# Fitting a nanobody to an anti-sigma factor antagonist

Our starting design is a nanobody that sets all three of its binding loops (CDRs) against a largely helical face of an anti-sigma factor antagonist from Streptosporangiaceae.

Target: MAELHISTEPITSDAGDGGSSGSLGVVTVRGTLDFITHEAASELFDKAFAQYGPHLVMDLLGLDFLDSRATGLLVSCWKRALDEGGWLALVAVEKGAARALWITGLASHVPVFPTVEAALAAAPPRAPQ

Starting nanobody: QVQLVESGGGLVQAGGSLRLSCAASGSIGKILMMGWYRQAPGKERELVAAIYSNGYTKYADSVKGRFTISRDNAKNTVYLQMNSLKPEDTAVYYCNFLLDDDSGSEFGFSSYWGKGTPVTVSS

Predicted starting complex, target first:
Amino acid sequence: MAELHISTEPITSDAGDGGSSGSLGVVTVRGTLDFITHEAASELFDKAFAQYGPHLVMDLLGLDFLDSRATGLLVSCWKRALDEGGWLALVAVEKGAARALWITGLASHVPVFPTVEAALAAAPPRAPQ
Amino acid sequence: QVQLVESGGGLVQAGGSLRLSCAASGSIGKILMMGWYRQAPGKERELVAAIYSNGYTKYADSVKGRFTISRDNAKNTVYLQMNSLKPEDTAVYYCNFLLDDDSGSEFGFSSYWGKGTPVTVSS
Repeated sequence: MAELHISTEPITSDAGDGGSSGSLGVVTVRGTLDFITHEAASELFDKAFAQYGPHLVMDLLGLDFLDSRATGLLVSCWKRALDEGGWLALVAVEKGAARALWITGLASHVPVFPTVEAALAAAPPRAPQ
Repeated sequence: QVQLVESGGGLVQAGGSLRLSCAASGSIGKILMMGWYRQAPGKERELVAAIYSNGYTKYADSVKGRFTISRDNAKNTVYLQMNSLKPEDTAVYYCNFLLDDDSGSEFGFSSYWGKGTPVTVSS
């Protein structure tokens, strides 16, 4: 069954947050992200952008499947983050369900990390603007 | 028609410095990323450094602390300052521009490469 589950969580830090005052959201994506589910995913990603601005970490470790159309949706999100002055990173591993990121060459351009913790550590300071 | 022109390569002694430049000619639209790759004889091309349109930078571990990527958006130019050069930095260096392209690409971007500029670091 092609199911999709998406949740978002804010990142809160009391360690000075690296000097950033902006918010960052972690979007966890589980199940199947494909041409059947991609419109629902797009709507939920739009909500994450509205809530956290263009500073997102998309955790794909829980994916079961990712097709090329849904990979294009991830590219669109990344371009949006750049356009809005933010930052978007993906969390995935090459041997996982998101291997399409490497086959398409996307992992060479979009920041990809093996864990959410690594992505958060690499996030640039978020300006108040 | 985008053409990328690298300059600044050459022969340098170990411990020396070089600054590479790469400028895009023509109407290039929106730049998503500019980067430097290198390829030594018998090896695969590898990322050296990249700078994204939002200012985020990424470096290969082997060059962190020695190389600095920068850009001049008004001139559509990317730079690579290479300090403390080592013989293992010897390679042909290629610049790469990633452009936002809604036509002809499944993912909506197009990658352009320069012809390369040789860098030789003598011991």

Residues are numbered sequentially along each chain, with no antibody numbering scheme. Every structure and every verdict on binding here is computed rather than measured.

In CDR1, Lys30 forms a salt bridge with target Asp83, and Leu32 rests against target Trp78, Lys79 and Leu82. In CDR2, Tyr52 meets target Trp78 and His109, Asn54 lies against target Leu82, and Tyr56 covers target Trp87. CDR3 holds target Lys79 through Asp100 and Gly108, while its Leu98, Phe107 and Phe109 supply nonpolar contacts.

Each trial makes substitutions in the running best, initially this design, and only an improvement is carried forward.

## Trial 1

S53D, D102N and G108A together are predicted to be harmful. Binder Ser53 and Asp102 only graze the target, but the backbone of Gly108 hydrogen-bonds to target Lys79. The variant cannot be placed reliably. Glycine allows backbone shapes that alanine resists, so a distorted CDR3 is one possible cause.

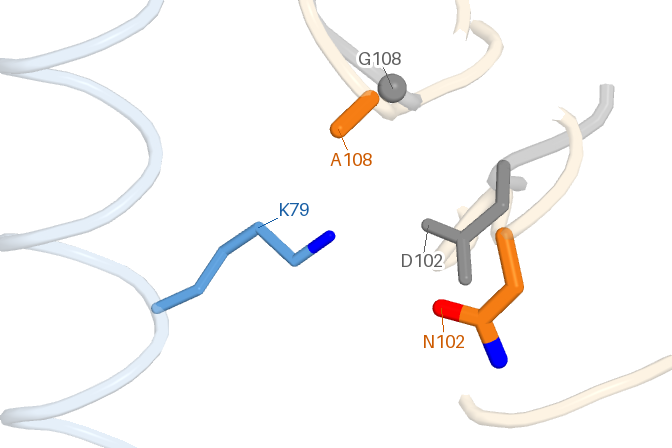
G108A and D102N near target Lys79, with old side chains in gray, new ones in orange and target residues in blue. Throughout, dashed lines are the polar contacts of just the one model drawn; the description keeps to bonds found in a majority of the models.

## Trial 2

L98F, E106Y and F109S are predicted to be harmless, with no real gain, so the running best stands. Binder Phe98 keeps leucine's contacts with target Trp78 and His109. Tyr106 gives up a hydrogen bond to target Ser68 and only brushes target Gly72 and Val75. Ser109 trades packing against target Val75 and His109 for a hydrogen bond to target Lys79. Binder Met33 and Asn96 now engage His109, which may offset the losses.

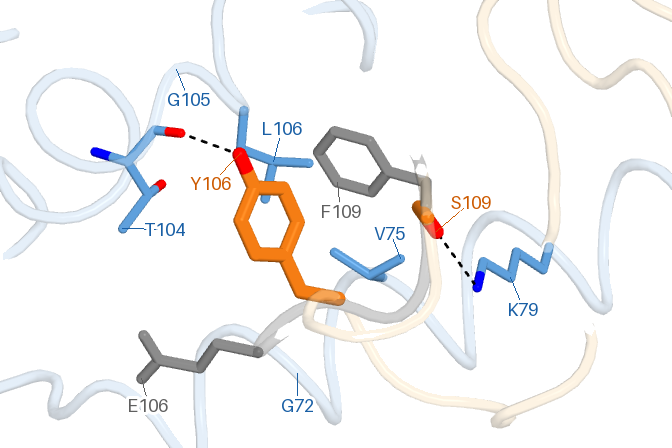
E106Y and F109S near target Gly72, Val75 and Lys79, with the old binder overlaid on the new pose.

## Trial 3

The prediction for D100S, D102L and G108S is that they are harmful. Serine at binder position 100 cannot keep aspartate's salt bridge to target Lys79, and the other two substitutions also alter residues touching that lysine. Losing negative charge here plausibly matters, though no dependable pose emerges to confirm it.

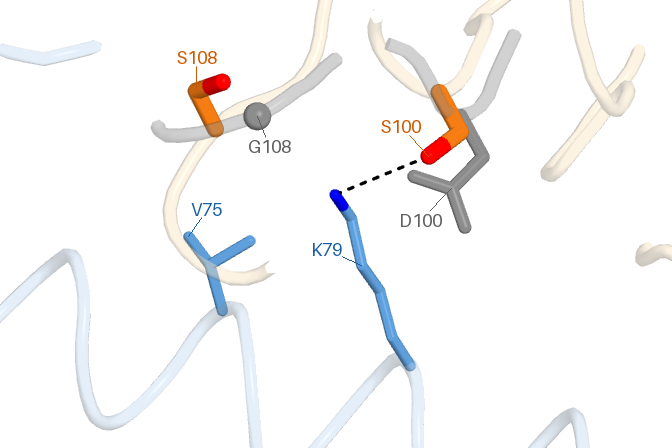
D100S and G108S beside target Val75 and Lys79.

## Trial 4

Combining K30R, D100W and F109L is predicted to be harmful. In the binder, Arg30 could in principle still pair with target Asp83, and Leu109 remains nonpolar like the phenylalanine that met target Val75. The sharpest chemical change is a bulky, neutral tryptophan replacing the acidic partner of target Lys79. With the variant's placement uncertain, it is only a suspect.

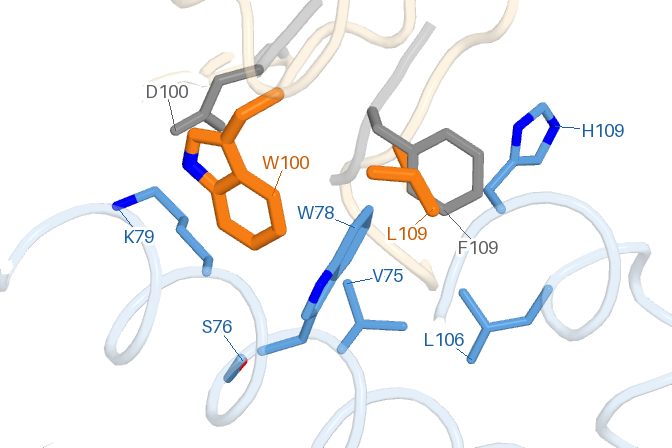
F109L and D100W among target Val75, Trp78, Lys79 and His109.

## Trial 5

S53D with F107Y is predicted to be harmful. Binder Phe107 sits against target Thr71 and Thr104, where an added hydroxyl may not fit, and Asp53 would bring a charge close to the nonpolar target Leu82. Either could explain why no convincing complex forms.

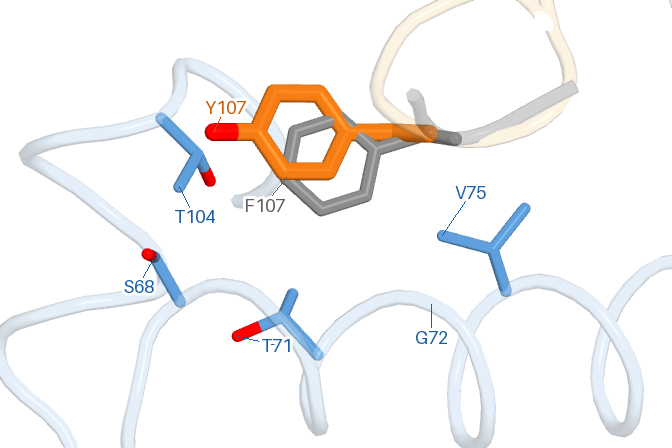
F107Y with target Thr71, Gly72, Val75 and Thr104.

## Trial 6

Next come N54L, F107L and G108W, a set predicted to be harmful. Binder Asn54 had hydrogen-bonded to the backbone of target Gly86, which a leucine side chain cannot do. CDR3 loses its ring against target Thr71 and Thr104 and gains a very large one beside target Lys79. The resulting pose is too uncertain to separate these effects.

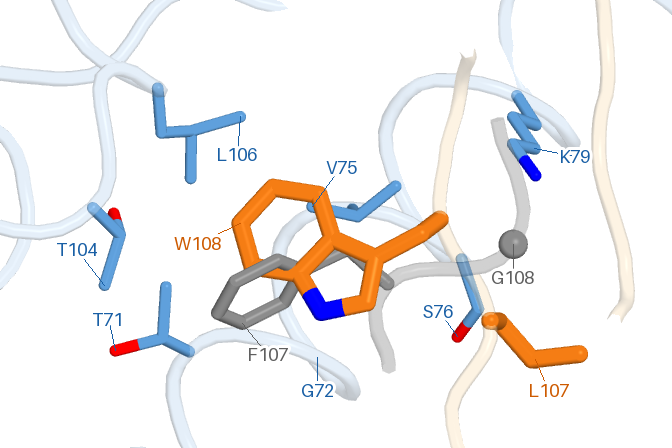
F107L and G108W near target Thr71, Val75, Lys79 and Thr104.

## Trial 7

The pair Y52W and L98M is predicted to be harmful. Both original binder residues press against target Trp78 and His109, and Tyr52 also hydrogen-bonds to the His109 backbone. The replacements are chemically similar, yet the binder finds no clear seat, suggesting that exact shape or the tyrosine hydroxyl matters.

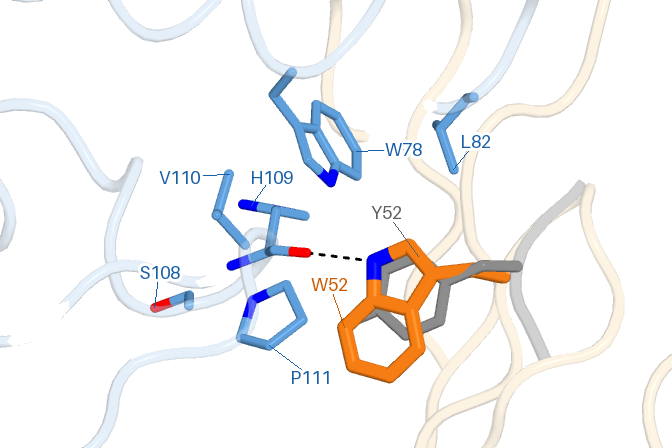
Y52W beside target Trp78, Leu82, His109 and Pro111.

## Trial 8

With D102Y and F107L, the predicted effect is harmful. Binder Asp102 only skims target Lys79, whereas Phe107 lies firmly against target Thr71 and Thr104. Leucine may fill that space poorly, although the lost charge could also count. The variant's own contacts cannot be trusted.

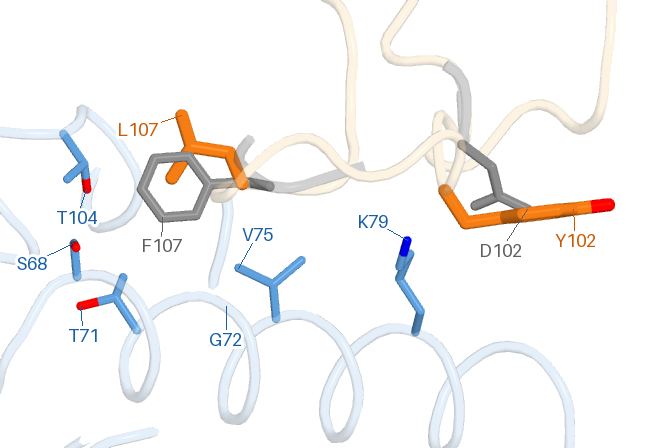
F107L and D102Y near target Thr71, Val75, Lys79 and Thr104.

## Trial 9

N54M, Y56L and E106L are predicted to be harmless, roughly matching the running best without replacing it. Binder Met54 lies against target Gly85 and Gly86 but lacks asparagine's hydrogen bond, and Leu106 lets go of target Ser68. Meanwhile Leu56 keeps target Trp87 and reaches target Pro111 and Phe113. Binder Tyr52 also gains Pro111, and binder Lys58 hydrogen-bonds to the backbone of target Val112. Gains and losses appear to cancel.

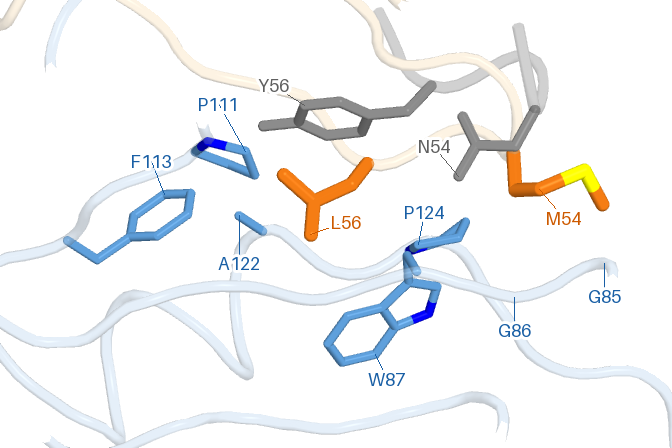
Y56L and N54M with target Gly85, Gly86, Trp87, Pro111 and Phe113.

## Trial 10

Introducing Y52V and D102G is predicted to be harmful. Valine at binder position 52 is probably too short to span target Trp78 and His109, and its side chain cannot make tyrosine's hydrogen bond. Gly102 removes a charge near target Lys79 and may loosen CDR3. No reliable arrangement emerges.

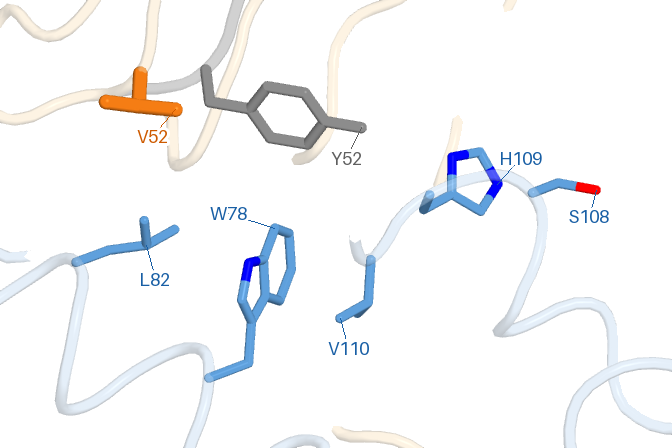
Y52V near target Trp78, Leu82 and His109.

## Trial 11

L98I, D100N and G108I come out as harmful in the prediction. Binder Asn100 cannot form aspartate's salt bridge with target Lys79, and Ile108 may strain the backbone that bonds to the same lysine. Ile98 also changes the shape presented to target Trp78 and His109. These remain inferences, since the new pose is doubtful.

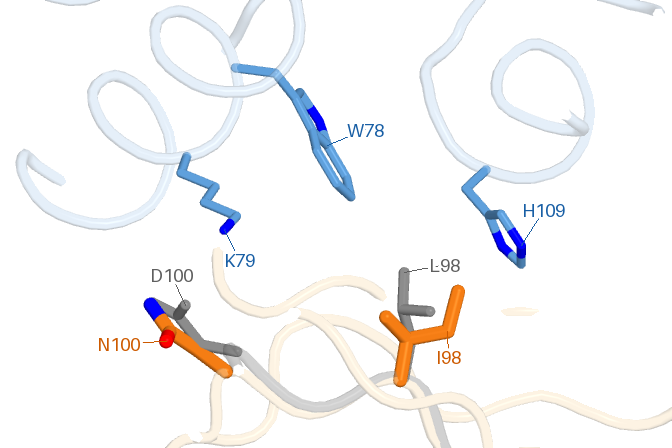
L98I and D100N near target Trp78, Lys79 and His109, with the variant overlaid on the earlier design's pose.

## Trial 12

Taken together, K30Y, S53L and G108Q are predicted to be harmful. The binder loses the charge that pairs with target Asp83, and again the glycine next to target Lys79. Leu53 seems a reasonable neighbor for target Leu82, but without a credible complex its contribution is unknown.

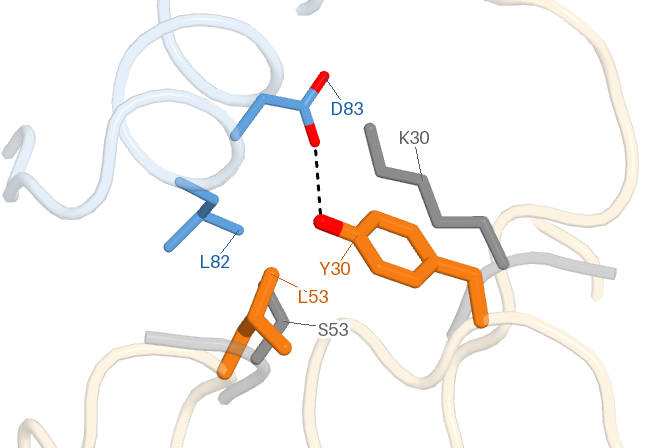
K30Y and S53L beside target Leu82 and Asp83.

## Trial 13

The trio S53N, F107Y and F109K is predicted to be harmful. Binder Lys109 puts a positive charge where phenylalanine covered target Val75 and His109, not far from target Lys79. However, this trial shares F107Y with trial 5, and both leave the pose unresolved, so the hydroxyl or the change at binder position 53 could also be responsible.

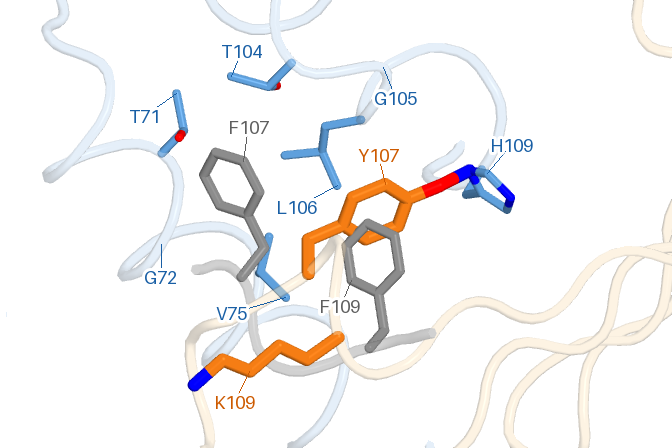
F107Y and F109K among target Thr71, Val75, Thr104 and His109.

## Trial 14

For K30Y, F107I and G108W, the predicted result is harmful. The binder gives up its salt bridge to target Asp83, its ring against target Thr71 and Thr104, and its glycine by target Lys79. Any of these might account for the lack of a well-defined complex.

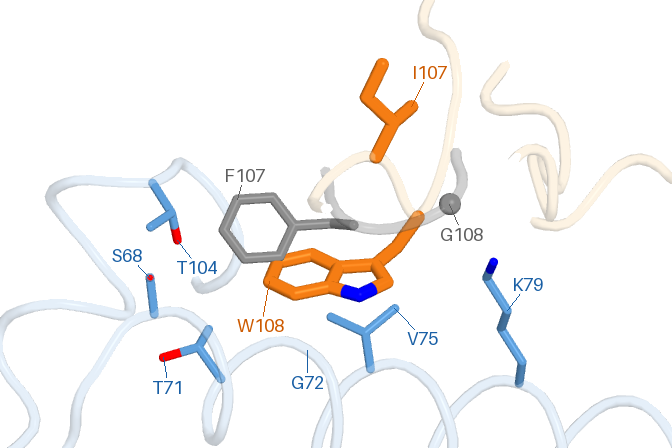
F107I and G108W near target Thr71, Lys79 and Thr104, with the variant overlaid on the earlier design's pose.

## Trial 15

Y56W with S105P is predicted to be helpful, and both enter the running best. Where binder Tyr56 covered target Trp87, the larger Trp56 also spreads over target Pro111, Phe113 and Pro124 and hydrogen-bonds to the backbone of target Ala122. An indole suits such a patch, offering a broad nonpolar face and an NH donor. Binder Phe107 also gains target Leu106.

Binder position 105 makes no lasting contact before or after. Tryptophan is therefore the more visible explanation, but proline could contribute by stiffening CDR3.

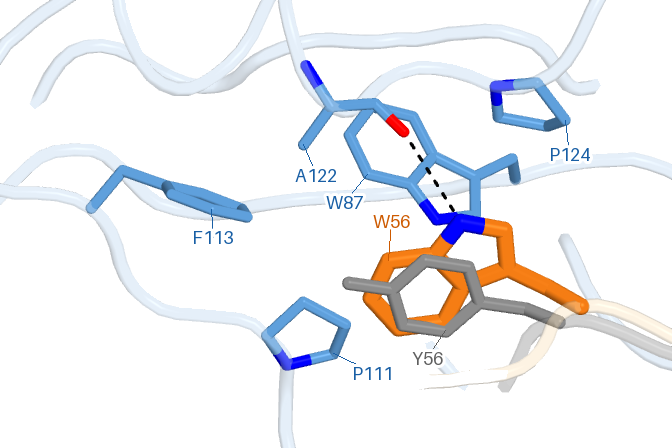
Y56W with target Trp87, Pro111, Phe113, Ala122 and Pro124.

## Trial 16

Adding L32Y, M33F and S103D is predicted to be very helpful, and all are carried forward. Binder Tyr32 keeps leucine's contacts with target Lys79 and Leu82, loses Trp78, and both touches and hydrogen-bonds to target Asp83. Phe33 settles against target His109, which methionine only grazed. Binder position 103 stays without a steady partner.

Elsewhere, binder Asn96 gains a hydrogen bond to target His109, and binder Phe109 exchanges target Leu106 for Trp78 and Lys79. The new CDR1 rings plausibly tighten the center of the interface, though neither is tested alone.

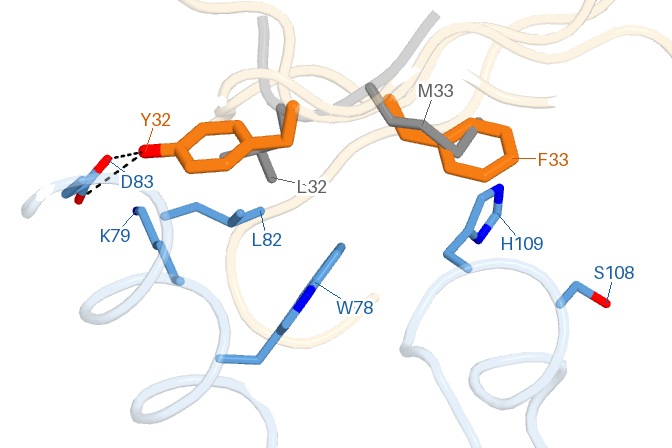
L32Y and M33F near target Trp78, Lys79, Leu82, Asp83 and His109.

## Trial 17

S53M, G104S and F109L are predicted to be helpful, giving a new running best. Binder Ser53 scarcely reached target Leu82, whereas the longer Met53 lies along both Leu82 and Asp83. Leu109 keeps target Val75 and Lys79 but releases target Trp78, which binder Tyr32 picks up. Binder Lys30 and Asn54 add packing against target Asp83 and Gly86 respectively, while binder position 104 still has no stable contact. Methionine's reach is a plausible source of the gain, but the credit belongs to the set.

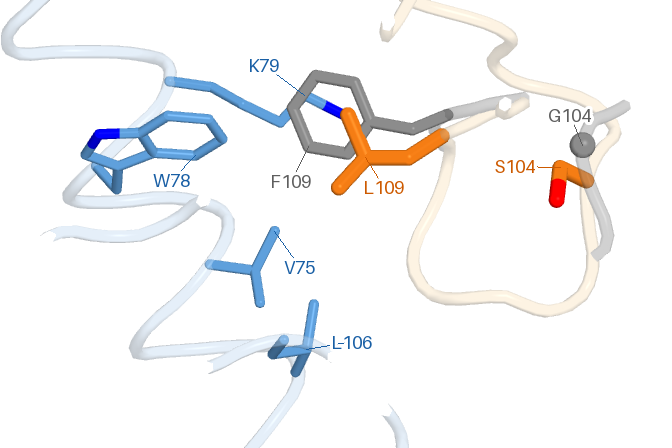
F109L and G104S with target Val75, Trp78, Lys79 and Leu106.

## Trial 18

The combination of M53E, N54D and L98K is predicted to be very harmful, and it is not kept. Charges replace neutral binder residues that lay against target Leu82, Asp83, Gly86, Trp78 and His109, and the nanobody adopts a different pose. Its Glu53 and Asp54 now form salt bridges with target Arg99, and its Lys98 meets target Phe65. The original site probably accommodates these charges poorly, and new salt bridges elsewhere do not make up for leaving it.

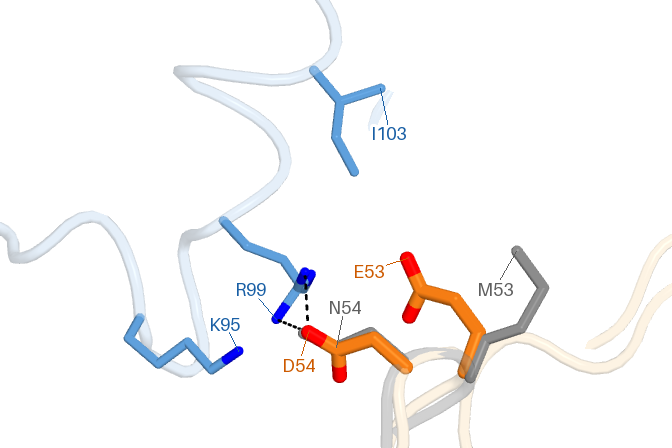
N54D and M53E near target Lys95, Arg99 and Ile103, with the old binder overlaid on the new pose.

## What this target wants from a binder

The best design overall comes from trial 17 and carries L32Y, M33F, S53M, Y56W, S103D, G104S, S105P and F109L. It is predicted to be far better than the start, with a confidently modelled interface.

Final nanobody: QVQLVESGGGLVQAGGSLRLSCAASGSIGKIYFMGWYRQAPGKERELVAAIYMNGWTKYADSVKGRFTISRDNAKNTVYLQMNSLKPEDTAVYYCNFLLDDDDSPEFGLSSYWGKGTPVTVSS

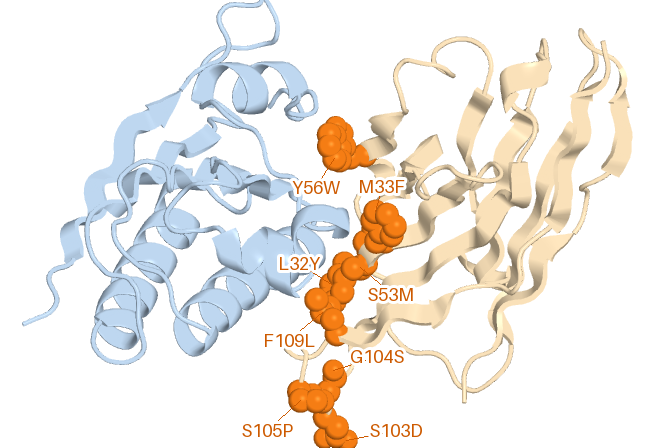
The whole final complex, with the target in pale blue, the binder in pale orange and side chains that differ from the start as orange spheres.

The predictions favor aromatic and nonpolar cover over target Trp78, Leu82 and His109, supplied by binder Tyr32, Phe33, Tyr52, Met53 and Leu98. They also favor a broad ring, binder Trp56, on the patch around target Trp87 and Phe113. Rings that can hydrogen-bond as well as pack recur at binder positions 32, 52 and 56.

The favored designs keep complementary charges, with binder Lys30 facing target Asp83 and binder Asp100 facing target Lys79. They also keep binder Phe107 against target Thr71 and Thr104, and the Gly108 backbone on Lys79. Every set that alters one of these, Tyr52 or the more peripheral binder Asp102 is predicted to be harmful, although no substitution is tested alone. Binder positions 54, 106 and 109 appear more forgiving.

The predictions argue against shrinking the binder's rings at 52 and 107, adding a side chain at 108, or placing charges at 53, 54, 98 and 109. They favor keeping the existing anchors and extending the packing around them.